Editing a minibinder against a DUF2203 family protein

The target is a DUF2203 family protein from Actinomycetota.

Target sequence: MRYWTLDEATAALPHVREAVGRIRELVEAMQSSAEPNHAQPSGNGQVPGTRSERSAELETLVGELTDQGIVVRDPARGLIDFPAQSPSGREYLLCWLDGEDAIDWWHWPDAGFAGRTPLTSPPE

Starting binder: MTDEERILLMIAKALVRKMREIDPDDEEARRHMFRILESRYYYLKRSGYGEVARILKRMIEEARR

This is the structural model for those sequences.
Amino acid sequence: MRYWTLDEATAALPHVREAVGRIRELVEAMQSSAEPNHAQPSGNGQVPGTRSERSAELETLVGELTDQGIVVRDPARGLIDFPAQSPSGREYLLCWLDGEDAIDWWHWPDAGFAGRTPLTSPPE
Amino acid sequence: MTDEERILLMIAKALVRKMREIDPDDEEARRHMFRILESRYYYLKRSGYGEVARILKRMIEEARR
Repeated sequence: MRYWTLDEATAALPHVREAVGRIRELVEAMQSSAEPNHAQPSGNGQVPGTRSERSAELETLVGELTDQGIVVRDPARGLIDFPAQSPSGREYLLCWLDGEDAIDWWHWPDAGFAGRTPLTSPPE
Repeated sequence: MTDEERILLMIAKALVRKMREIDPDDEEARRHMFRILESRYYYLKRSGYGEVARILKRMIEEARR
């Protein structure tokens, strides 16, 4: 596990978007369907497999991001944090929400999404 | 427990499993992962996922032993 720079996180963002997109598809299939998989619409480009198979893929995708030091904070919304270290050595989080064009926000670990700050006012 | 909470719990368990794979002699990596886990606990608690937060807190405490 290691800290990310803004440049590293930006370079990883295309890969992260792809993974997050798939995570959101899996989560949506698991949450929005009231019906068991045996009653699901078949084969229409939908999320494949049983509930167990979807859960396993979701765990794999989250694990892959976690192995890279990326935190999946809210999988349904696509909220992602990249742990980073300020010039003073304090840990903060680069914050990205699926749909945002770039990584433009940060927050302290206990502040969360609601407390995020623009990177034009960087952490010290 | 709602389906949303079940998904969040699954993700929390996966994070704890990855933390257990960290070399126990790599103190900085362990400390960093515990900060990530505690940050997630805070997020869950503040966001109204109290049951998941309590389970994660227990798993974090067990992992510290």

Every structure and binding outcome described here is computed rather than measured.

Trial 1. The binder receives R6→K in helix 1 and Y43→F in helix 2. R6 has no lasting target contact, while Y43 lies against target R73 and D74, hydrogen-bonding to the latter. Computed binding goes up, and the variant replaces the starting design as the baseline. Neither new residue holds a steady contact in this model, although binder I7 gains target P75 and binder I11 gains target V72. Repacking may help, but neither edit can be credited alone.

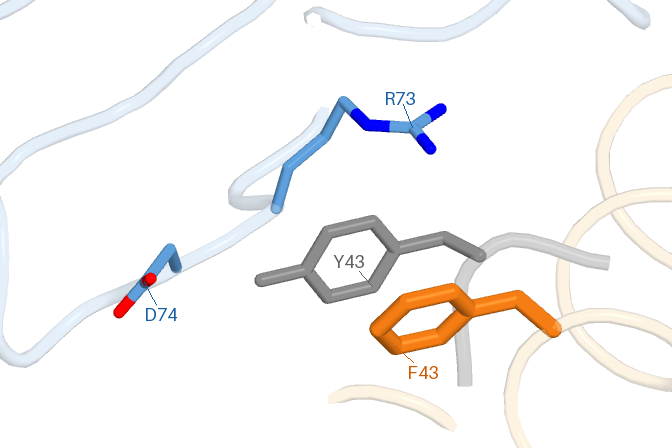
Y43→F near target R73 and D74, with the old side chain gray, the new one orange and target residues blue. Each close-up shows one of several predicted models, with close polar atoms joined by dashes; the text follows the consensus of the predictions, so the two can differ.

Trial 2. D3→W and M10→F change helix 1, where D3 forms a salt bridge with target R51 and M10 rests on target L58 and E59. The pair is predicted to weaken binding and is dropped. No reliable bound arrangement emerges, so lost charge pairing and excess bulk remain only possible causes.

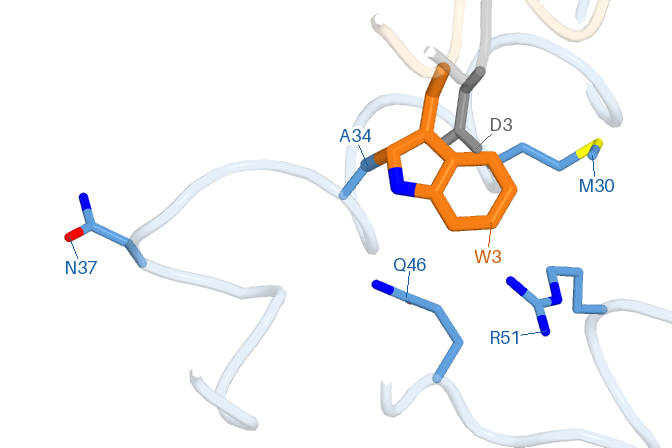
D3→W with target M30, A34, N37, Q46 and R51.

Trial 3. S39→E replaces a helix 2 serine that hydrogen-bonds to the backbone of target P109. The variant is inferior by the score, and serine stays. Its placement is uncertain, but a longer, charged side chain may fit this site poorly.

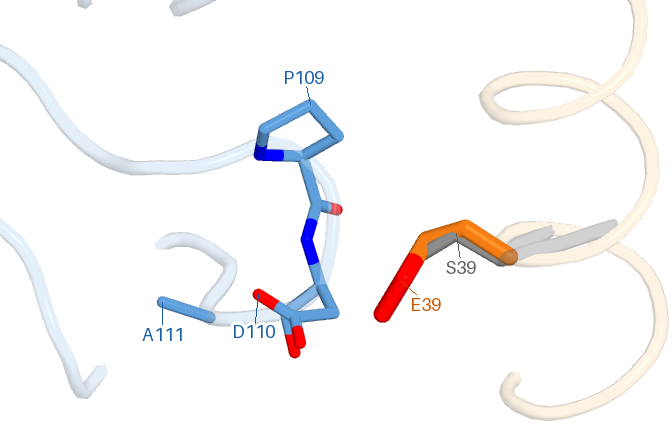
S39→E, overlaid on the earlier design's pose, near target P109, D110 and A111.

Trial 4. R40→E reverses a charge in helix 2. R40 touches target R73 and hydrogen-bonds to its backbone, bringing positive charges close together. Computed binding goes up sharply, and the edit is kept. E40 forms a salt bridge with target R73, so the gain probably comes from turning repulsion into attraction.

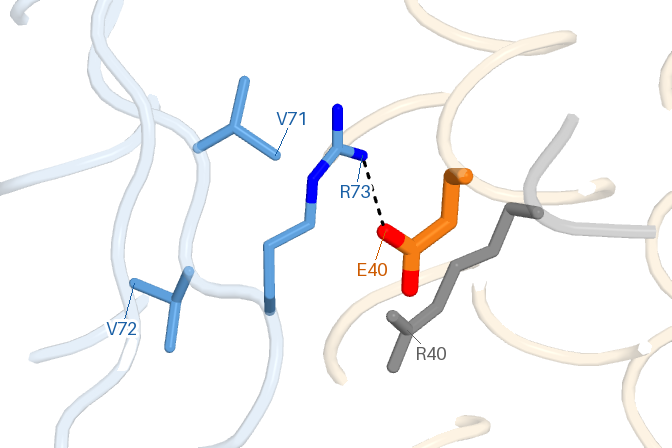
R40→E beside target V71, V72 and R73.

Trial 5. A14→F and E21→G both alter helix 1. A14 grazes target V62 and T66, while E21 sits near the similarly charged target D67. Together the edits are expected to reduce affinity, and neither is retained. F14 presses against target E59, V62 and G63, G21 makes no stable contact, and binder D3 loses its bridge to target R51. The ring may displace the helix, or the flexible glycine may destabilize it.

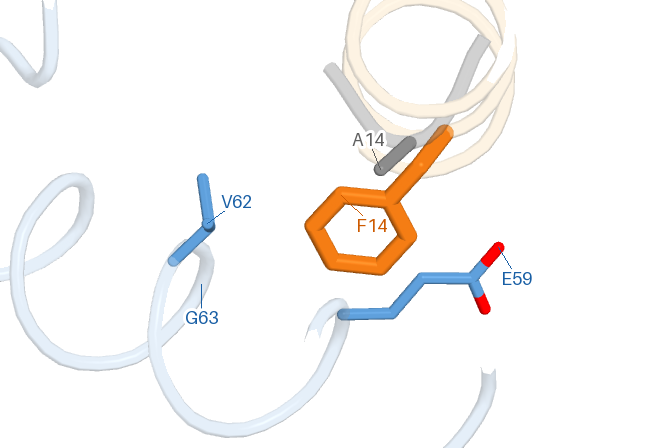
A14→F near target E59, V62 and G63, with the old binder overlaid on the new pose.

Trial 6. A14→N puts a modest polar side chain where alanine only brushes target V62 and T66. The edit is predicted to strengthen binding and joins the baseline. N14 settles against target T66, and binder R17 gains a salt bridge with target D67. Asparagine plausibly fills a small gap beside the polar threonine.

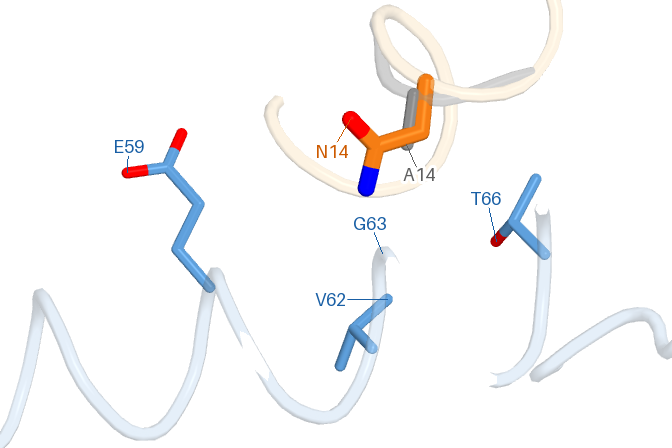
A14→N among target E59, V62, G63 and T66.

Trial 7. N14→Y exchanges that asparagine, resting on target T66, for an aromatic residue. Computed binding goes down, so N14 remains. Y14 reaches target G63, T66 and D67 and hydrogen-bonds to D67, but binder R17 loses its salt bridge there, and binder L15 and K18 lose packing. The ring seems to make its contacts at its neighbors' expense.

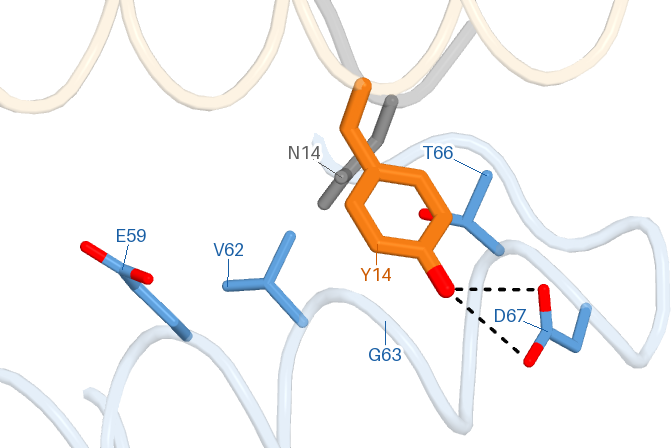
N14→Y facing target G63, T66 and D67.

Trial 8. E4→M removes a helix 1 negative charge near target D74, and A63→L changes a helix 3 residue with no steady target contact. The result is superior by the score, and both edits carry forward. M4 only skims target V27, Q31, P75 and A76, and L63 stays unengaged. Binder L8 and L15 gain packing on target P75 and V71, respectively. Relief of repulsion is a plausible cause, though the edits are not tested separately.

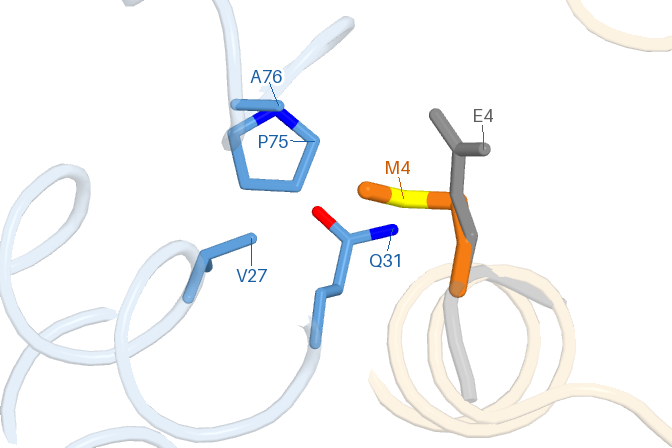
E4→M near target V27, Q31, P75 and A76.

Trial 9. E5→D shortens an acidic helix 1 residue that has no persistent partner on the target. Computed binding is essentially unchanged, and the baseline stands. D5 also lacks a partner and keeps the charge, which likely explains the tolerance.

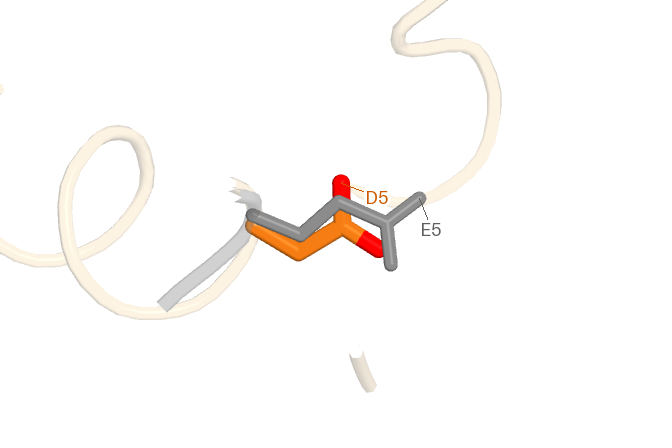
E5→D, with no target residue close enough to draw.

Trial 10. L8→A trims a helix 1 leucine that leans on target P75. The designs are about level by the score, and L8 is retained. A8 loses that contact and binder I7 loses some packing, while binder M4 closes onto target V27 and Q31, perhaps compensating.

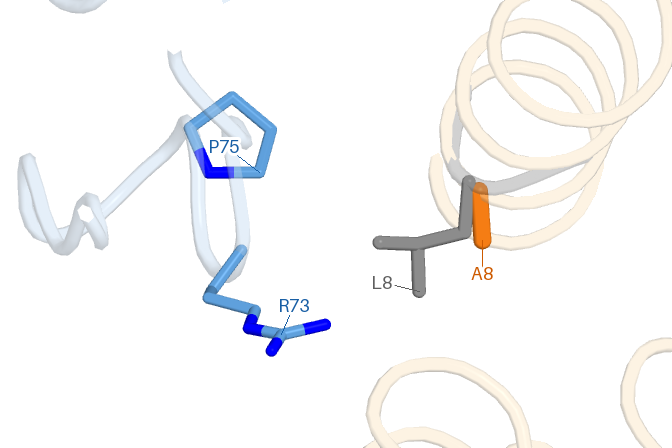
L8→A beside target R73 and P75.

Trial 11. E40→A and R46→H alter helix 2. E40 pairs with target R73, while R46 hydrogen-bonds to the backbones of target D110 and A111. The combination is expected to reduce affinity and is set aside. A40 scarcely reaches target R73, and H46 holds no regular contact. Either loss of polar anchoring could be responsible.

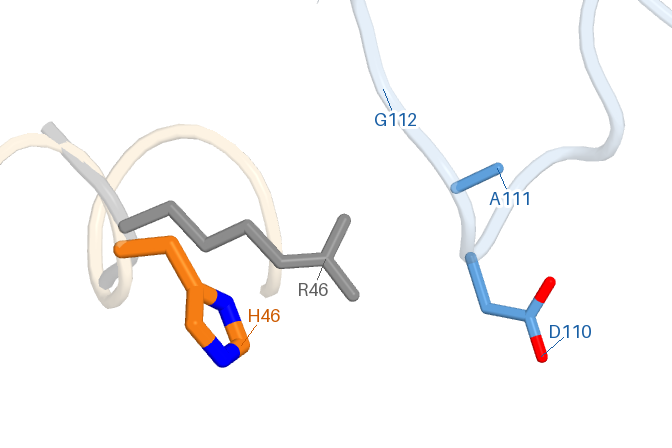
R46→H near target D110, A111 and G112.

Trial 12. I36→Q introduces an amide in helix 2, where isoleucine nestles against target M1 and P83. Computed binding goes down steeply, and I36 stays. Q36 still touches target P83 and adds a hydrogen bond to target E91, but no longer packs against target M1, whose backbone also loses its bond to binder H32. The new polar contact apparently cannot repay the loss of hydrophobic packing.

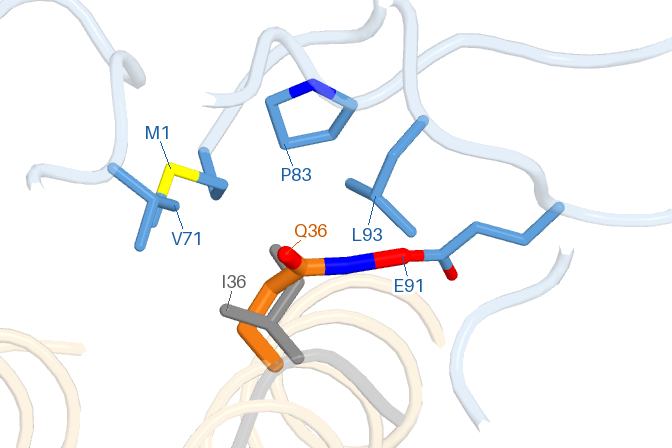
I36→Q among target M1, V71, P83, E91 and L93.

Trial 13. M10→L and S39→L place leucines in helices 1 and 2. M10 contacts target E59 and V62, while S39 now hydrogen-bonds to target R73 and touches target P109. The variant is inferior by the score and is discarded. L10 meets target L58 and E59, and L39 lies against target R73 and P109 without the hydrogen bond. That loss may matter, as may the broken bridge from binder K18 to target D67, but neither edit is isolated.

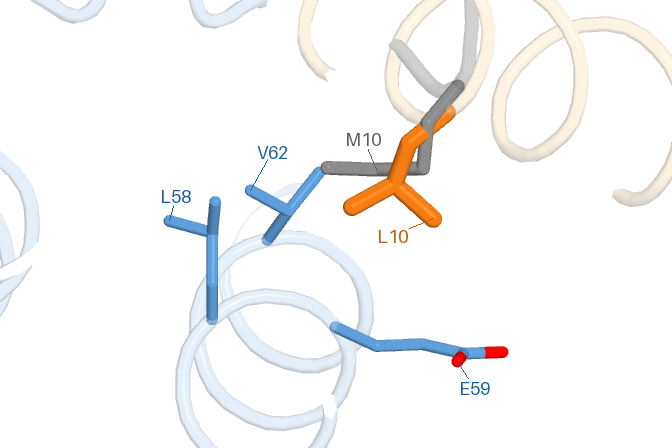
M10→L beside target L58, E59 and V62.

Trial 14. D3→V removes the helix 1 partner of target R51, and Y42→H changes a helix 2 ring resting on target D110. Predicted affinity holds roughly steady, and neither edit is adopted. V3 packs against target M30 and Q31, while H42 preserves the contact with target D110. Nonpolar packing may offset the missing salt bridge.

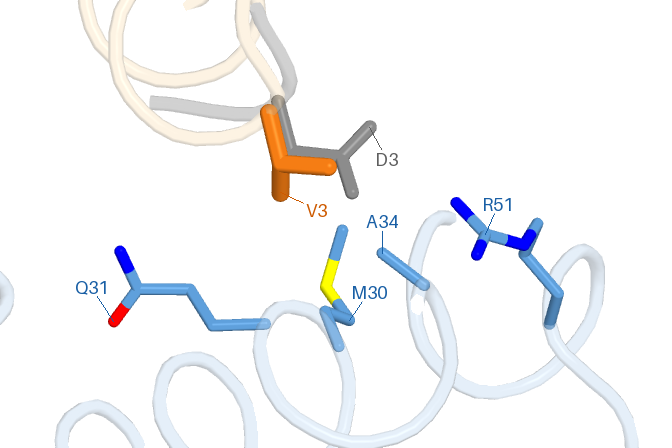
D3→V near target M30, Q31, A34 and R51.

Trial 15. S39→M and E40→T change adjacent helix 2 residues that hold target R73 through a hydrogen bond and a salt bridge, respectively. The pair is predicted to weaken binding greatly, leaving the baseline in place. M39 spreads across target R73, L93 and P109, and T40 hydrogen-bonds to target R73. Binder H32 also loses hydrogen bonds to target M1 and Y3. A neutral hydroxyl probably substitutes poorly for the charge pair, though methionine's bulk may contribute.

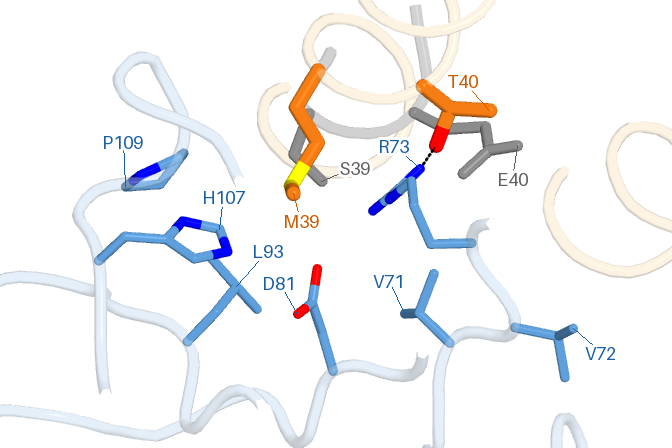
S39→M and E40→T with target residues including R73, L93 and P109.

Trial 16. D3→V accompanies K18→R in helix 1. D3 pairs with target R51, while K18 bridges to target D67 and touches target M1 and T66. Computed binding hardly moves, and the baseline is kept. V3 again meets target M30 and Q31. R18 retains the lysine's packing and hydrogen-bonds to the backbone of target D67, suggesting a roughly even exchange of interactions.

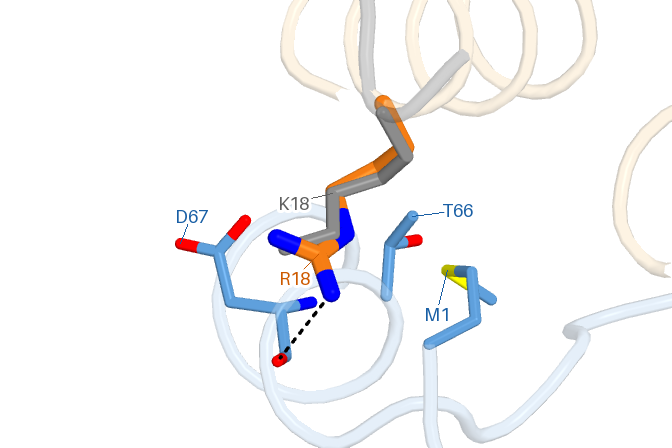
K18→R beside target M1, T66 and D67.

The best design overall comes from trial 8. It carries E4→M, R6→K, A14→N, R40→E, Y43→F and A63→L, has a confidently predicted interface, and is far superior to the start by the score.

Final binder: MTDMEKILLMIAKNLVRKMREIDPDDEEARRHMFRILESEYYFLKRSGYGEVARILKRMIEELRR

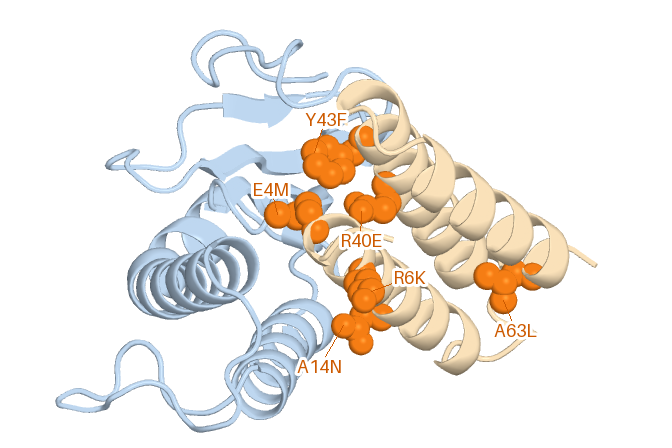
The final complex, with the target pale blue, the binder pale orange and side chains that differ from the start shown as orange spheres.

The predictions favor a binder that combines hydrophobic packing with matched charges along helices 1 and 2. In helix 2, the clearest preferences are an acidic residue at position 40, opposite target R73, and a hydrophobic one at 36, against target M1 and P83. A small polar serine appears to suit position 39. Binder H32 supplies hydrogen bonds to target M1, Y3 and E91, and the long R46 reaches the target backbone at D110 and A111.

In helix 1, nonpolar I7, M10, I11 and L15 cover a target surface that includes V27, V62, V71 and P75, while basic R17 and K18 pair with target D67. Binder position 14 does best with asparagine among the residues tried, and position 4 may benefit from being uncharged. Positions 3, 5, 8 and 42 tolerate the substitutions tested.

The predictions argue against a positive charge at binder position 40, glutamine at 36 and, with less certainty where edits are paired, neutral residues at 40, larger side chains at 39 and aromatic rings at 14. They tend to favor new contacts that leave neighboring salt bridges and hydrophobic anchors in place.